# Substitutions in a minibinder against a HEAT repeat protein

The target is a HEAT repeat domain-containing protein, possibly a single domain of it: MIQILAFAALAFYFGRWRAAVRRRNNQTWDSLLARLRPDWSARELSDQFLWKEGVNATPDDAWQRMEGPRGLWVMYQNSRVMLEMADFAARHDAGVDRLVIETLRSDAMQIRVCVLMALGQYGFTKASEGVRVNAFRAAALYAGMAARLTALLQDHAAGILPDFVAAM

The starting binder has 68 residues: NDDDSDEEYNKQLHALIKEAIGYLLGMKKTGKGSPEIISMLKEMLPDLMEDANFSPEEQKAIMDAVTN

Folding the sequences together gives this model.
Amino acid sequence: MIQILAFAALAFYFGRWRAAVRRRNNQTWDSLLARLRPDWSARELSDQFLWKEGVNATPDDAWQRMEGPRGLWVMYQNSRVMLEMADFAARHDAGVDRLVIETLRSDAMQIRVCVLMALGQYGFTKASEGVRVNAFRAAALYAGMAARLTALLQDHAAGILPDFVAAM
Amino acid sequence: NDDDSDEEYNKQLHALIKEAIGYLLGMKKTGKGSPEIISMLKEMLPDLMEDANFSPEEQKAIMDAVTN
Repeated sequence: MIQILAFAALAFYFGRWRAAVRRRNNQTWDSLLARLRPDWSARELSDQFLWKEGVNATPDDAWQRMEGPRGLWVMYQNSRVMLEMADFAARHDAGVDRLVIETLRSDAMQIRVCVLMALGQYGFTKASEGVRVNAFRAAALYAGMAARLTALLQDHAAGILPDFVAAM
Repeated sequence: NDDDSDEEYNKQLHALIKEAIGYLLGMKKTGKGSPEIISMLKEMLPDLMEDANFSPEEQKAIMDAVTN
């Protein structure tokens, strides 16, 4: 019994590892850029409601602008792609600052948690204020992550930066 | 090269996602999920749990709890 469970666990993790290695080995900038969803949410949130200078979006404004759960889903998906883009850049340029990569990993992790919490609150409770707060936090983290990745690309992959901005 | 960082990242991710899922399941007890939100969670949670190194047994238990 214990040997069967141990074998099943090892086979599961080996299969995951092999799939992850194949995915990373087959990546190109074009394949990563094609996975980004249209950039309405990041650009919209950045321009008027979350950008730092004198414009303060409220949680309700941000929620309406992101179109509720659709915006949560877009931020989740794009944050995953952005982290893969950062990892790809780091694999192809030893000059990429590891602290920047770790910060992007933290950004993506926090976005995932905020999105999960907001979706749970929206779907299972009547606590609309909590939904707005978590969605707003996700949007702020998302905008910051996008800005941090933009800076990384400008320093290490400037050739694809216009395509990244266009795809967002 | 980044093996130690990746292992620590995965442990942190696992702990955070497990905690968030626990909170999600607690919220589920207080209400009925809309089909749209359940559908989003059914797509999102497997990706999260796979990225966070959840075992197949944990993944099945969590998916069953979300969809029951």

The site is helical. On the target, Met109, Val113, Leu116, Leu119 and Phe124 form a nonpolar stretch, with Trp73 and Tyr76 alongside and Arg80, Arg105 and Arg112 supplying positive charge. The three-helix binder meets it mainly through helices 1 and 2.

Every structure and binding outcome here is computed, and none is measured. Each candidate is made from, and compared with, the best design so far: the incumbent.

## 1. Leu41Pro

Should Leu41Pro be made, predicted recognition of the target deteriorates sharply. The binder's Leu41, in helix 2, rests against target Leu119 and Phe124, whereas the candidate has no reliable placement. Proline shortens the side chain and lacks a backbone NH, so it probably disrupts both packing and helix.

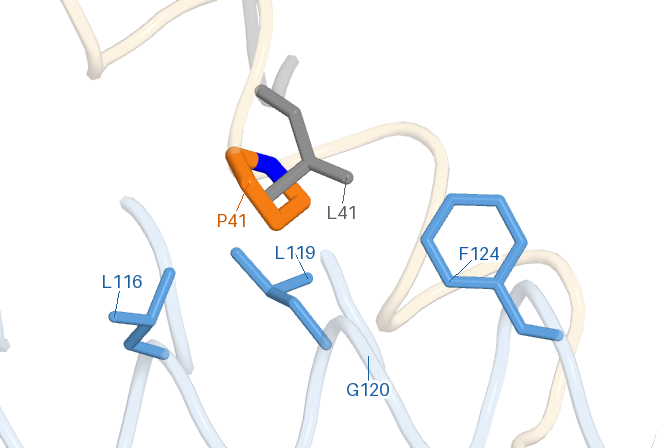
Leu41Pro laid onto the earlier pose, with the old side chain gray, the new one orange and target Leu116, Leu119, Gly120 and Phe124 blue. Here and below, any dashes link polar atoms that lie close in one sampled model; only those that persist from model to model count as bonds in the text.

## 2. Glu50Asp/Pro56Glu

With Glu50Asp/Pro56Glu, predicted binding moves upward. Neither position, in helices 2 and 3 respectively, holds a steady target contact before or after, and binder Leu41 loses target Leu119. The contacts do not explain the gain. This candidate becomes the incumbent.

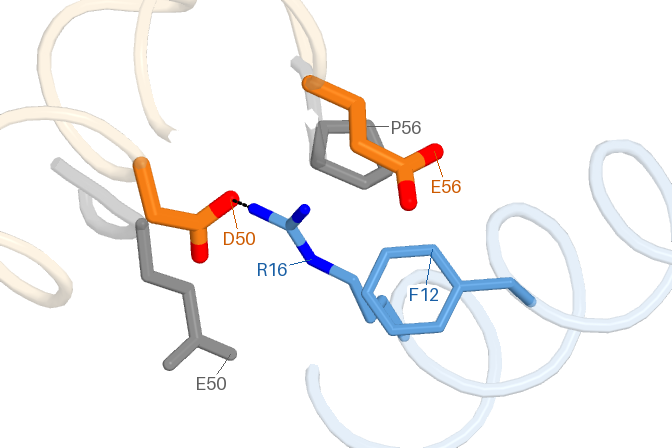
Glu50Asp/Pro56Glu, shown with target Phe12 and Arg16.

## 3. Gly26Glu/Ala65Ile

For Gly26Glu/Ala65Ile, the computed binding verdict is favorable. Neither residue engages the target consistently in either form, though binder Leu41 regains target Leu119. Replacing glycine may steady helix 1, but that cannot be separated from the change in helix 3. Both substitutions carry forward.

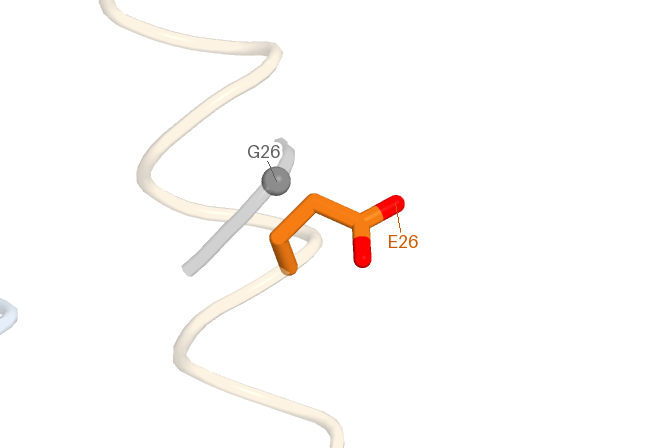
Gly26Glu, with no target residue near enough to draw.

## 4. Asp6Glu/Leu16Val

The Asp6Glu/Leu16Val candidate's modelled grip is looser than the incumbent's. Both changes lie in helix 1. Binder Asp6 forms salt bridges with target Arg98 and Arg105, while glutamate keeps only the latter. Binder Leu16 lies against target Met109 and Val113, which the shorter valine merely grazes. The pose shifts, and either loss could be responsible.

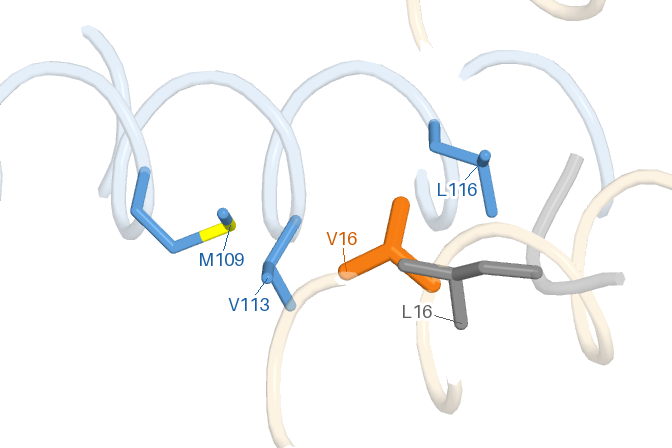
Leu16Val beside target Met109, Val113 and Leu116.

## 5. Ile38Val/Glu43Asp

If Ile38Val/Glu43Asp is applied, predicted binding stays about flat. Both helix 2 side chains shorten: binder position 38 lets go of target Phe124, and position 43 now only brushes target Trp73. These contacts appear dispensable, and the incumbent stays.

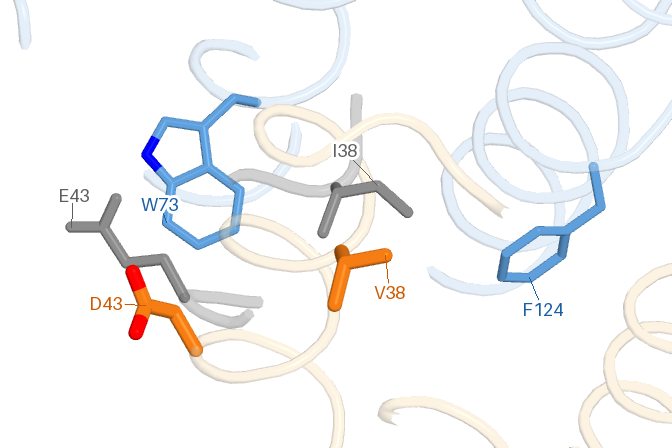
Ile38Val/Glu43Asp near target Phe124 and Trp73.

## 6. Leu16Met/Gly31Ile

With Leu16Met/Gly31Ile, recognition is expected to deteriorate greatly. In the incumbent, Leu16 meets target Met109 and Val113, and the loop residue Gly31 skims target Phe124. The candidate finds no dependable pose. Methionine may fit less snugly, or the loop may need backbone angles that isoleucine resists.

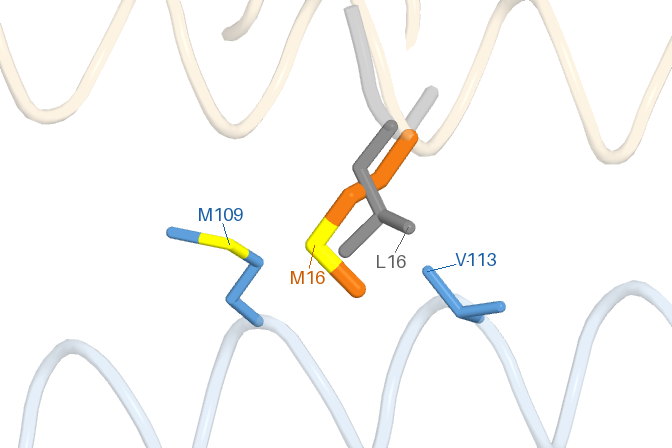
Leu16Met with target Met109 and Val113.

## 7. Leu16Phe/Ala20Ile

Leu16Phe/Ala20Ile sends predicted binding steeply downward. Binder position 16 trades target Met109 and Val113 for Arg112 and Leu116, and position 20 goes from a light touch to firm contact with Leu116. Farther along helix 1, Tyr23 loses target Met117, and Leu24 loses target Leu116 and Phe124. The added bulk on adjacent turns plausibly unseats the helix.

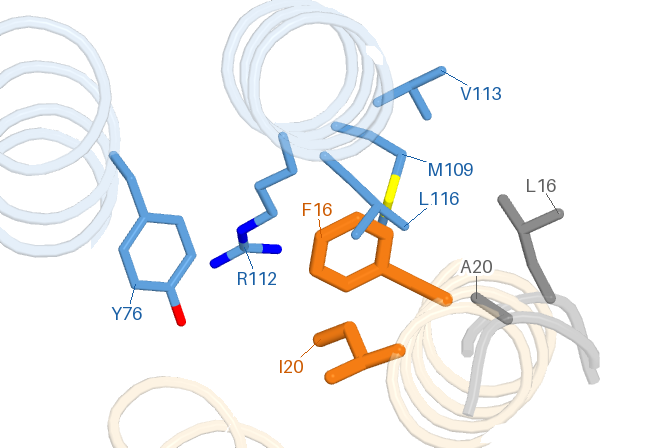
Leu16Phe/Ala20Ile, with the old binder laid onto the new pose, near target Met109, Arg112, Val113 and Leu116.

## 8. Lys32Arg/Met44Gln

Looking at Lys32Arg/Met44Gln, the predicted verdict is strongly unfavorable. The binder's loop residue Lys32 only grazes target Phe124, while Met44 in helix 2 nestles among target Tyr76, Val115 and Leu116. The candidate cannot be placed with confidence. A polar amide in that nonpolar pocket is the likelier cause, although it is not tested alone.

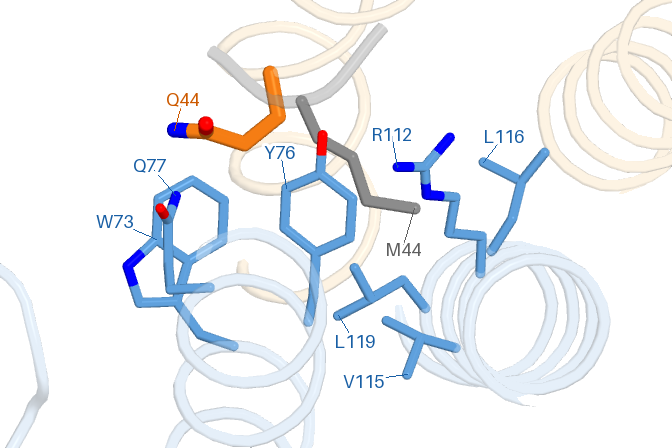
Met44Gln laid onto the earlier pose among target Trp73, Tyr76, Val115, Leu116 and Leu119.

## 9. Tyr23Phe

The Tyr23Phe candidate's predicted grip is tighter than before. In helix 1, tyrosine leans on target Met117, whereas phenylalanine spreads across target Leu116, Met117, Gly120 and Phe124. The pose shifts: binder Leu16 exchanges target Met109 for Arg112 and Leu116, and binder Leu24 gives up target Leu116 and Phe124. Without its hydroxyl, the ring probably settles more easily onto this nonpolar patch. This is the new incumbent.

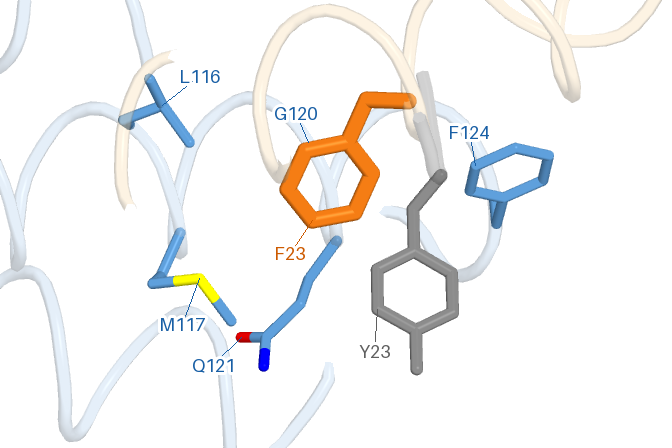
Tyr23Phe, with the old binder laid onto the new pose, beside target Leu116, Met117, Gly120 and Phe124.

## 10. Leu48Asp

If Leu48Asp is applied, computed binding drops a long way. Leucine in helix 2 lies along target Arg112, but aspartate makes no lasting contact despite its complementary charge. Binder Asp51 also loses its salt bridge to that arginine, and binder Asp47 loses its hydrogen bond to target Tyr76 and its packing against Arg80. Leucine seems to support this polar network through nonpolar contact.

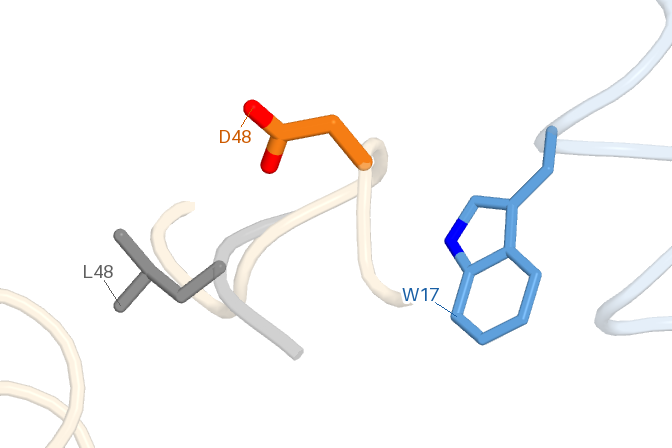
Leu48Asp, with the old binder laid onto the new pose and target Trp17 drawn.

## 11. Phe23Asn

Should Phe23Asn be made, modelled recognition deteriorates. The small, polar asparagine only skims target Leu116, Gly120 and Phe124, and leaves Met117 altogether. Together with the tyrosine comparison, this suggests that binder position 23 needs a broad, fully nonpolar side chain.

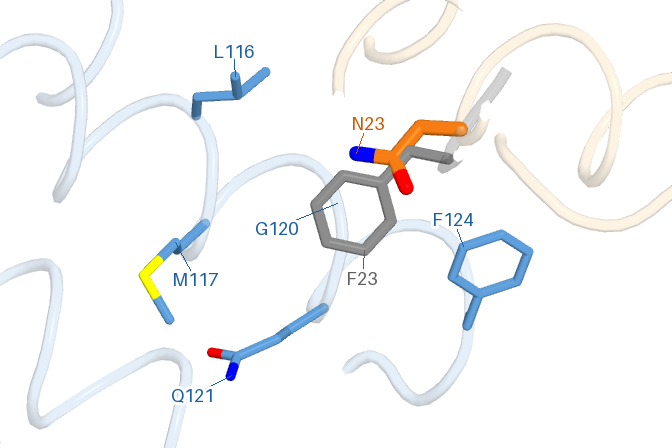
Phe23Asn facing target Leu116, Met117, Gly120 and Phe124.

## 12. Tyr9Phe/Glu19Pro

For Tyr9Phe/Glu19Pro, the predicted direction of binding is downward. Binder position 9 keeps its packing with target Arg105 and Met109. Position 19 loses its faint contact with target Leu116 and Met117, and binder Leu16 loses target Arg112. Proline in the middle of helix 1 is the more plausible cause, though the pair is not separated.

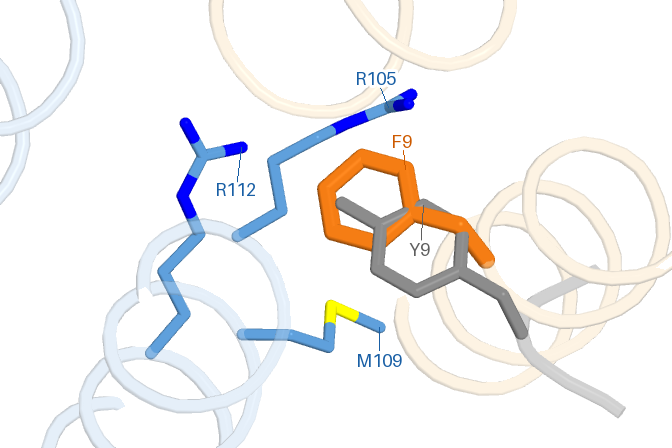
Tyr9Phe next to target Arg105, Met109 and Arg112.

## 13. Glu19Ile/Pro46Leu

The computed verdict on Glu19Ile/Pro46Leu is favorable. Isoleucine sits against target Leu116, which glutamate only brushes. Binder position 46 stays clear of the target, but binder Ala20 gains target Leu116, and Leu41 gains target Leu119 and Gly120. Better nonpolar coverage, a more regular helix 2 without proline, or both may account for it. The pair joins the incumbent.

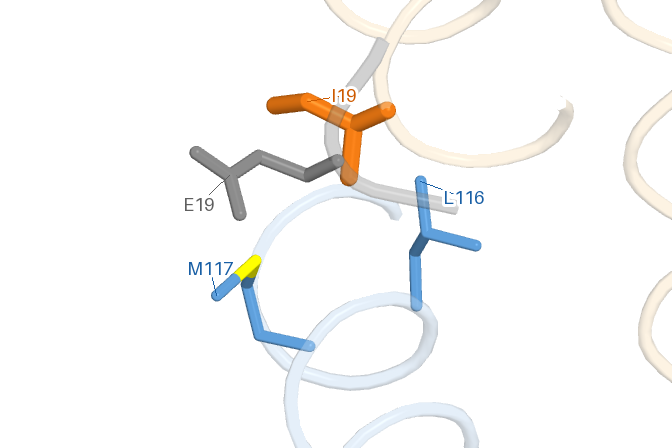
Glu19Ile alongside target Leu116 and Met117.

## 14. Ser5Asn/Ala20Tyr

The Ser5Asn/Ala20Tyr candidate's expected grip is much looser. Asparagine, early in helix 1, adds a hydrogen bond to target Glu102, and tyrosine keeps alanine's contact with target Leu116. However, binder Leu41 loses target Leu119 and Gly120, and binder Met44 loses target Leu116. The large ring may wedge helix 2 away, although its effect is not isolated.

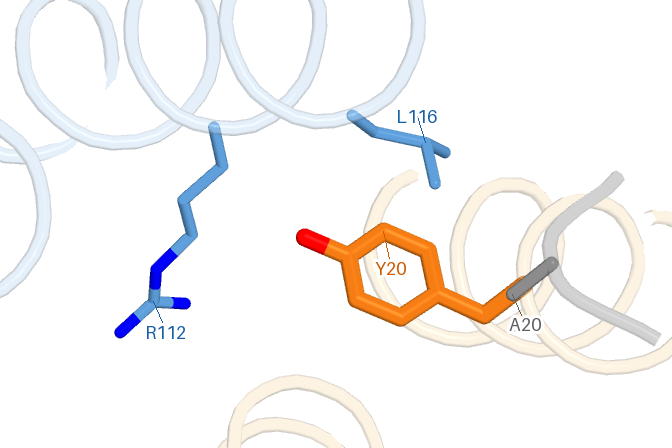
Ala20Tyr near target Arg112 and Leu116.

## 15. Leu41Tyr

If Leu41Tyr is applied, predicted binding goes down. Tyrosine retains target Leu119 and Gly120 and adds both packing and a backbone hydrogen bond with target Leu116. Its binder neighbors give ground: Met27 loses target Gly123, Ile37 loses target Leu119, and Met44 trades target Val115 for Leu119. The space seems better sized for leucine.

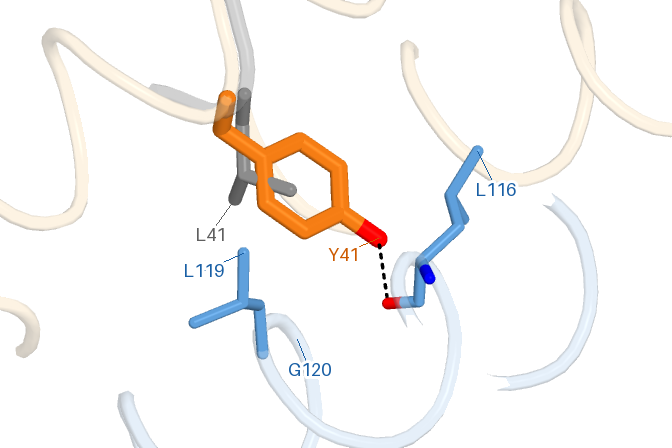
Leu41Tyr among target Leu116, Leu119 and Gly120.

## 16. Asp2Thr/Glu43Gln

With Asp2Thr/Glu43Gln, predicted recognition continues essentially unaltered. Threonine removes a like-charge approach between the binder's N-terminal end and target Glu102, while glutamine lies against target Trp73 as glutamate does. Neither binder charge appears to matter much, and the incumbent stands.

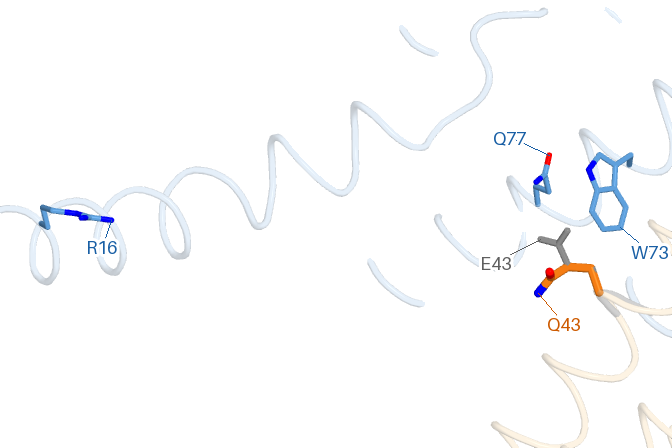
Glu43Gln with target Arg16, Trp73 and Gln77.

## 17. Met40Leu/Lys42Gln

Met40Leu/Lys42Gln moves computed binding in no clear direction. In helix 2, leucine preserves methionine's contacts with target Trp73 and Leu119, and position 42 has no stable target partner either way. One nonpolar side chain apparently serves for another at position 40. The pair is not retained.

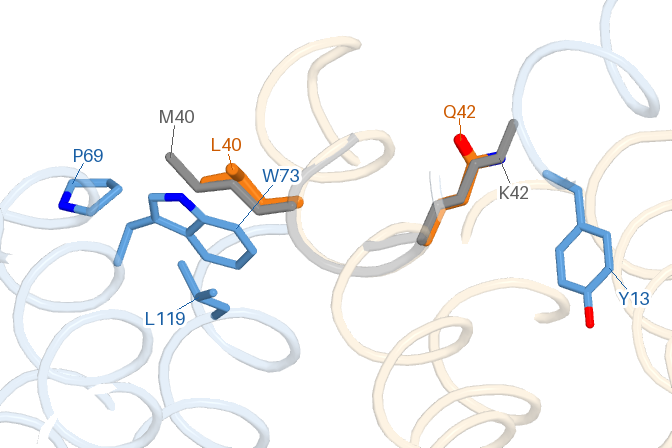
Met40Leu/Lys42Gln near target Tyr13, Pro69, Trp73 and Leu119.

## 18. Leu16Ile/Glu43Ile

Looking at Leu16Ile/Glu43Ile, the predicted verdict is neutral. Binder position 16 keeps target Val113 and exchanges Arg112 and Leu116 for Met109, which binder Gln12 loses. Position 43 still meets target Trp73. Contacts seem to be redistributed without net gain, and the incumbent is kept.

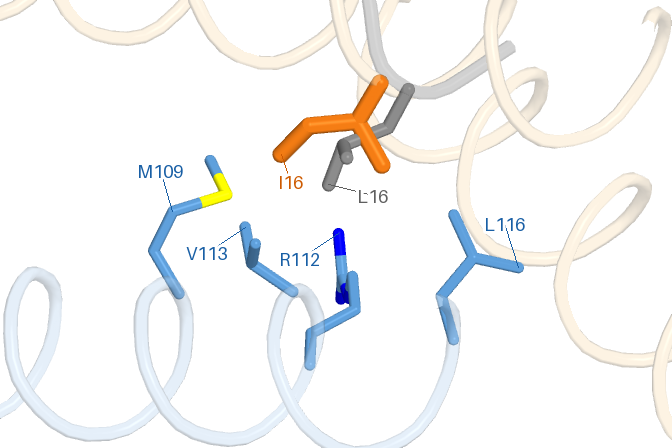
Leu16Ile amid target Met109, Arg112, Val113 and Leu116.

## The resulting design

The best design overall is candidate 13, which carries Glu19Ile/Tyr23Phe/Gly26Glu/Pro46Leu/Glu50Asp/Pro56Glu/Ala65Ile. Its predicted binding is far better than the starting binder's, and its interface is modelled with confidence.

Final sequence: NDDDSDEEYNKQLHALIKIAIGFLLEMKKTGKGSPEIISMLKEMLLDLMDDANFSEEEQKAIMDIVTN

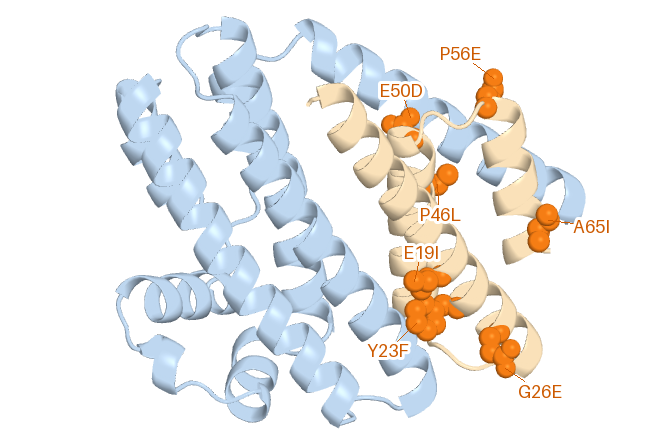
The final complex, with the target pale blue, the binder pale orange and the side chains that differ from the start as orange spheres.

## What this target wants

The predictions favor closely fitted nonpolar coverage around target Leu116, Leu119, Gly120 and Phe124. On the binder, the clearest preferences are phenylalanine at 23, leucine at 41 and leucine at 48, each supported by substitutions made alone. Paired changes point less firmly to leucine or isoleucine at 16, isoleucine at 19, a small residue at 20 and methionine at 44.

Acidic residues border this core, with binder Asp6 pairing with target Arg105, Asp47 with Arg80, and Asp51 with Arg80 and Arg112. Binder position 43 tolerates acidic, polar and nonpolar side chains, and position 40 accepts methionine or leucine.

The predictions argue against proline within the contacting helices, small or polar replacements at binder positions 23 and 48, and probably a polar residue at 44. They also disfavor extra bulk at 41, and probably at 20, where new local contacts come with lost packing nearby.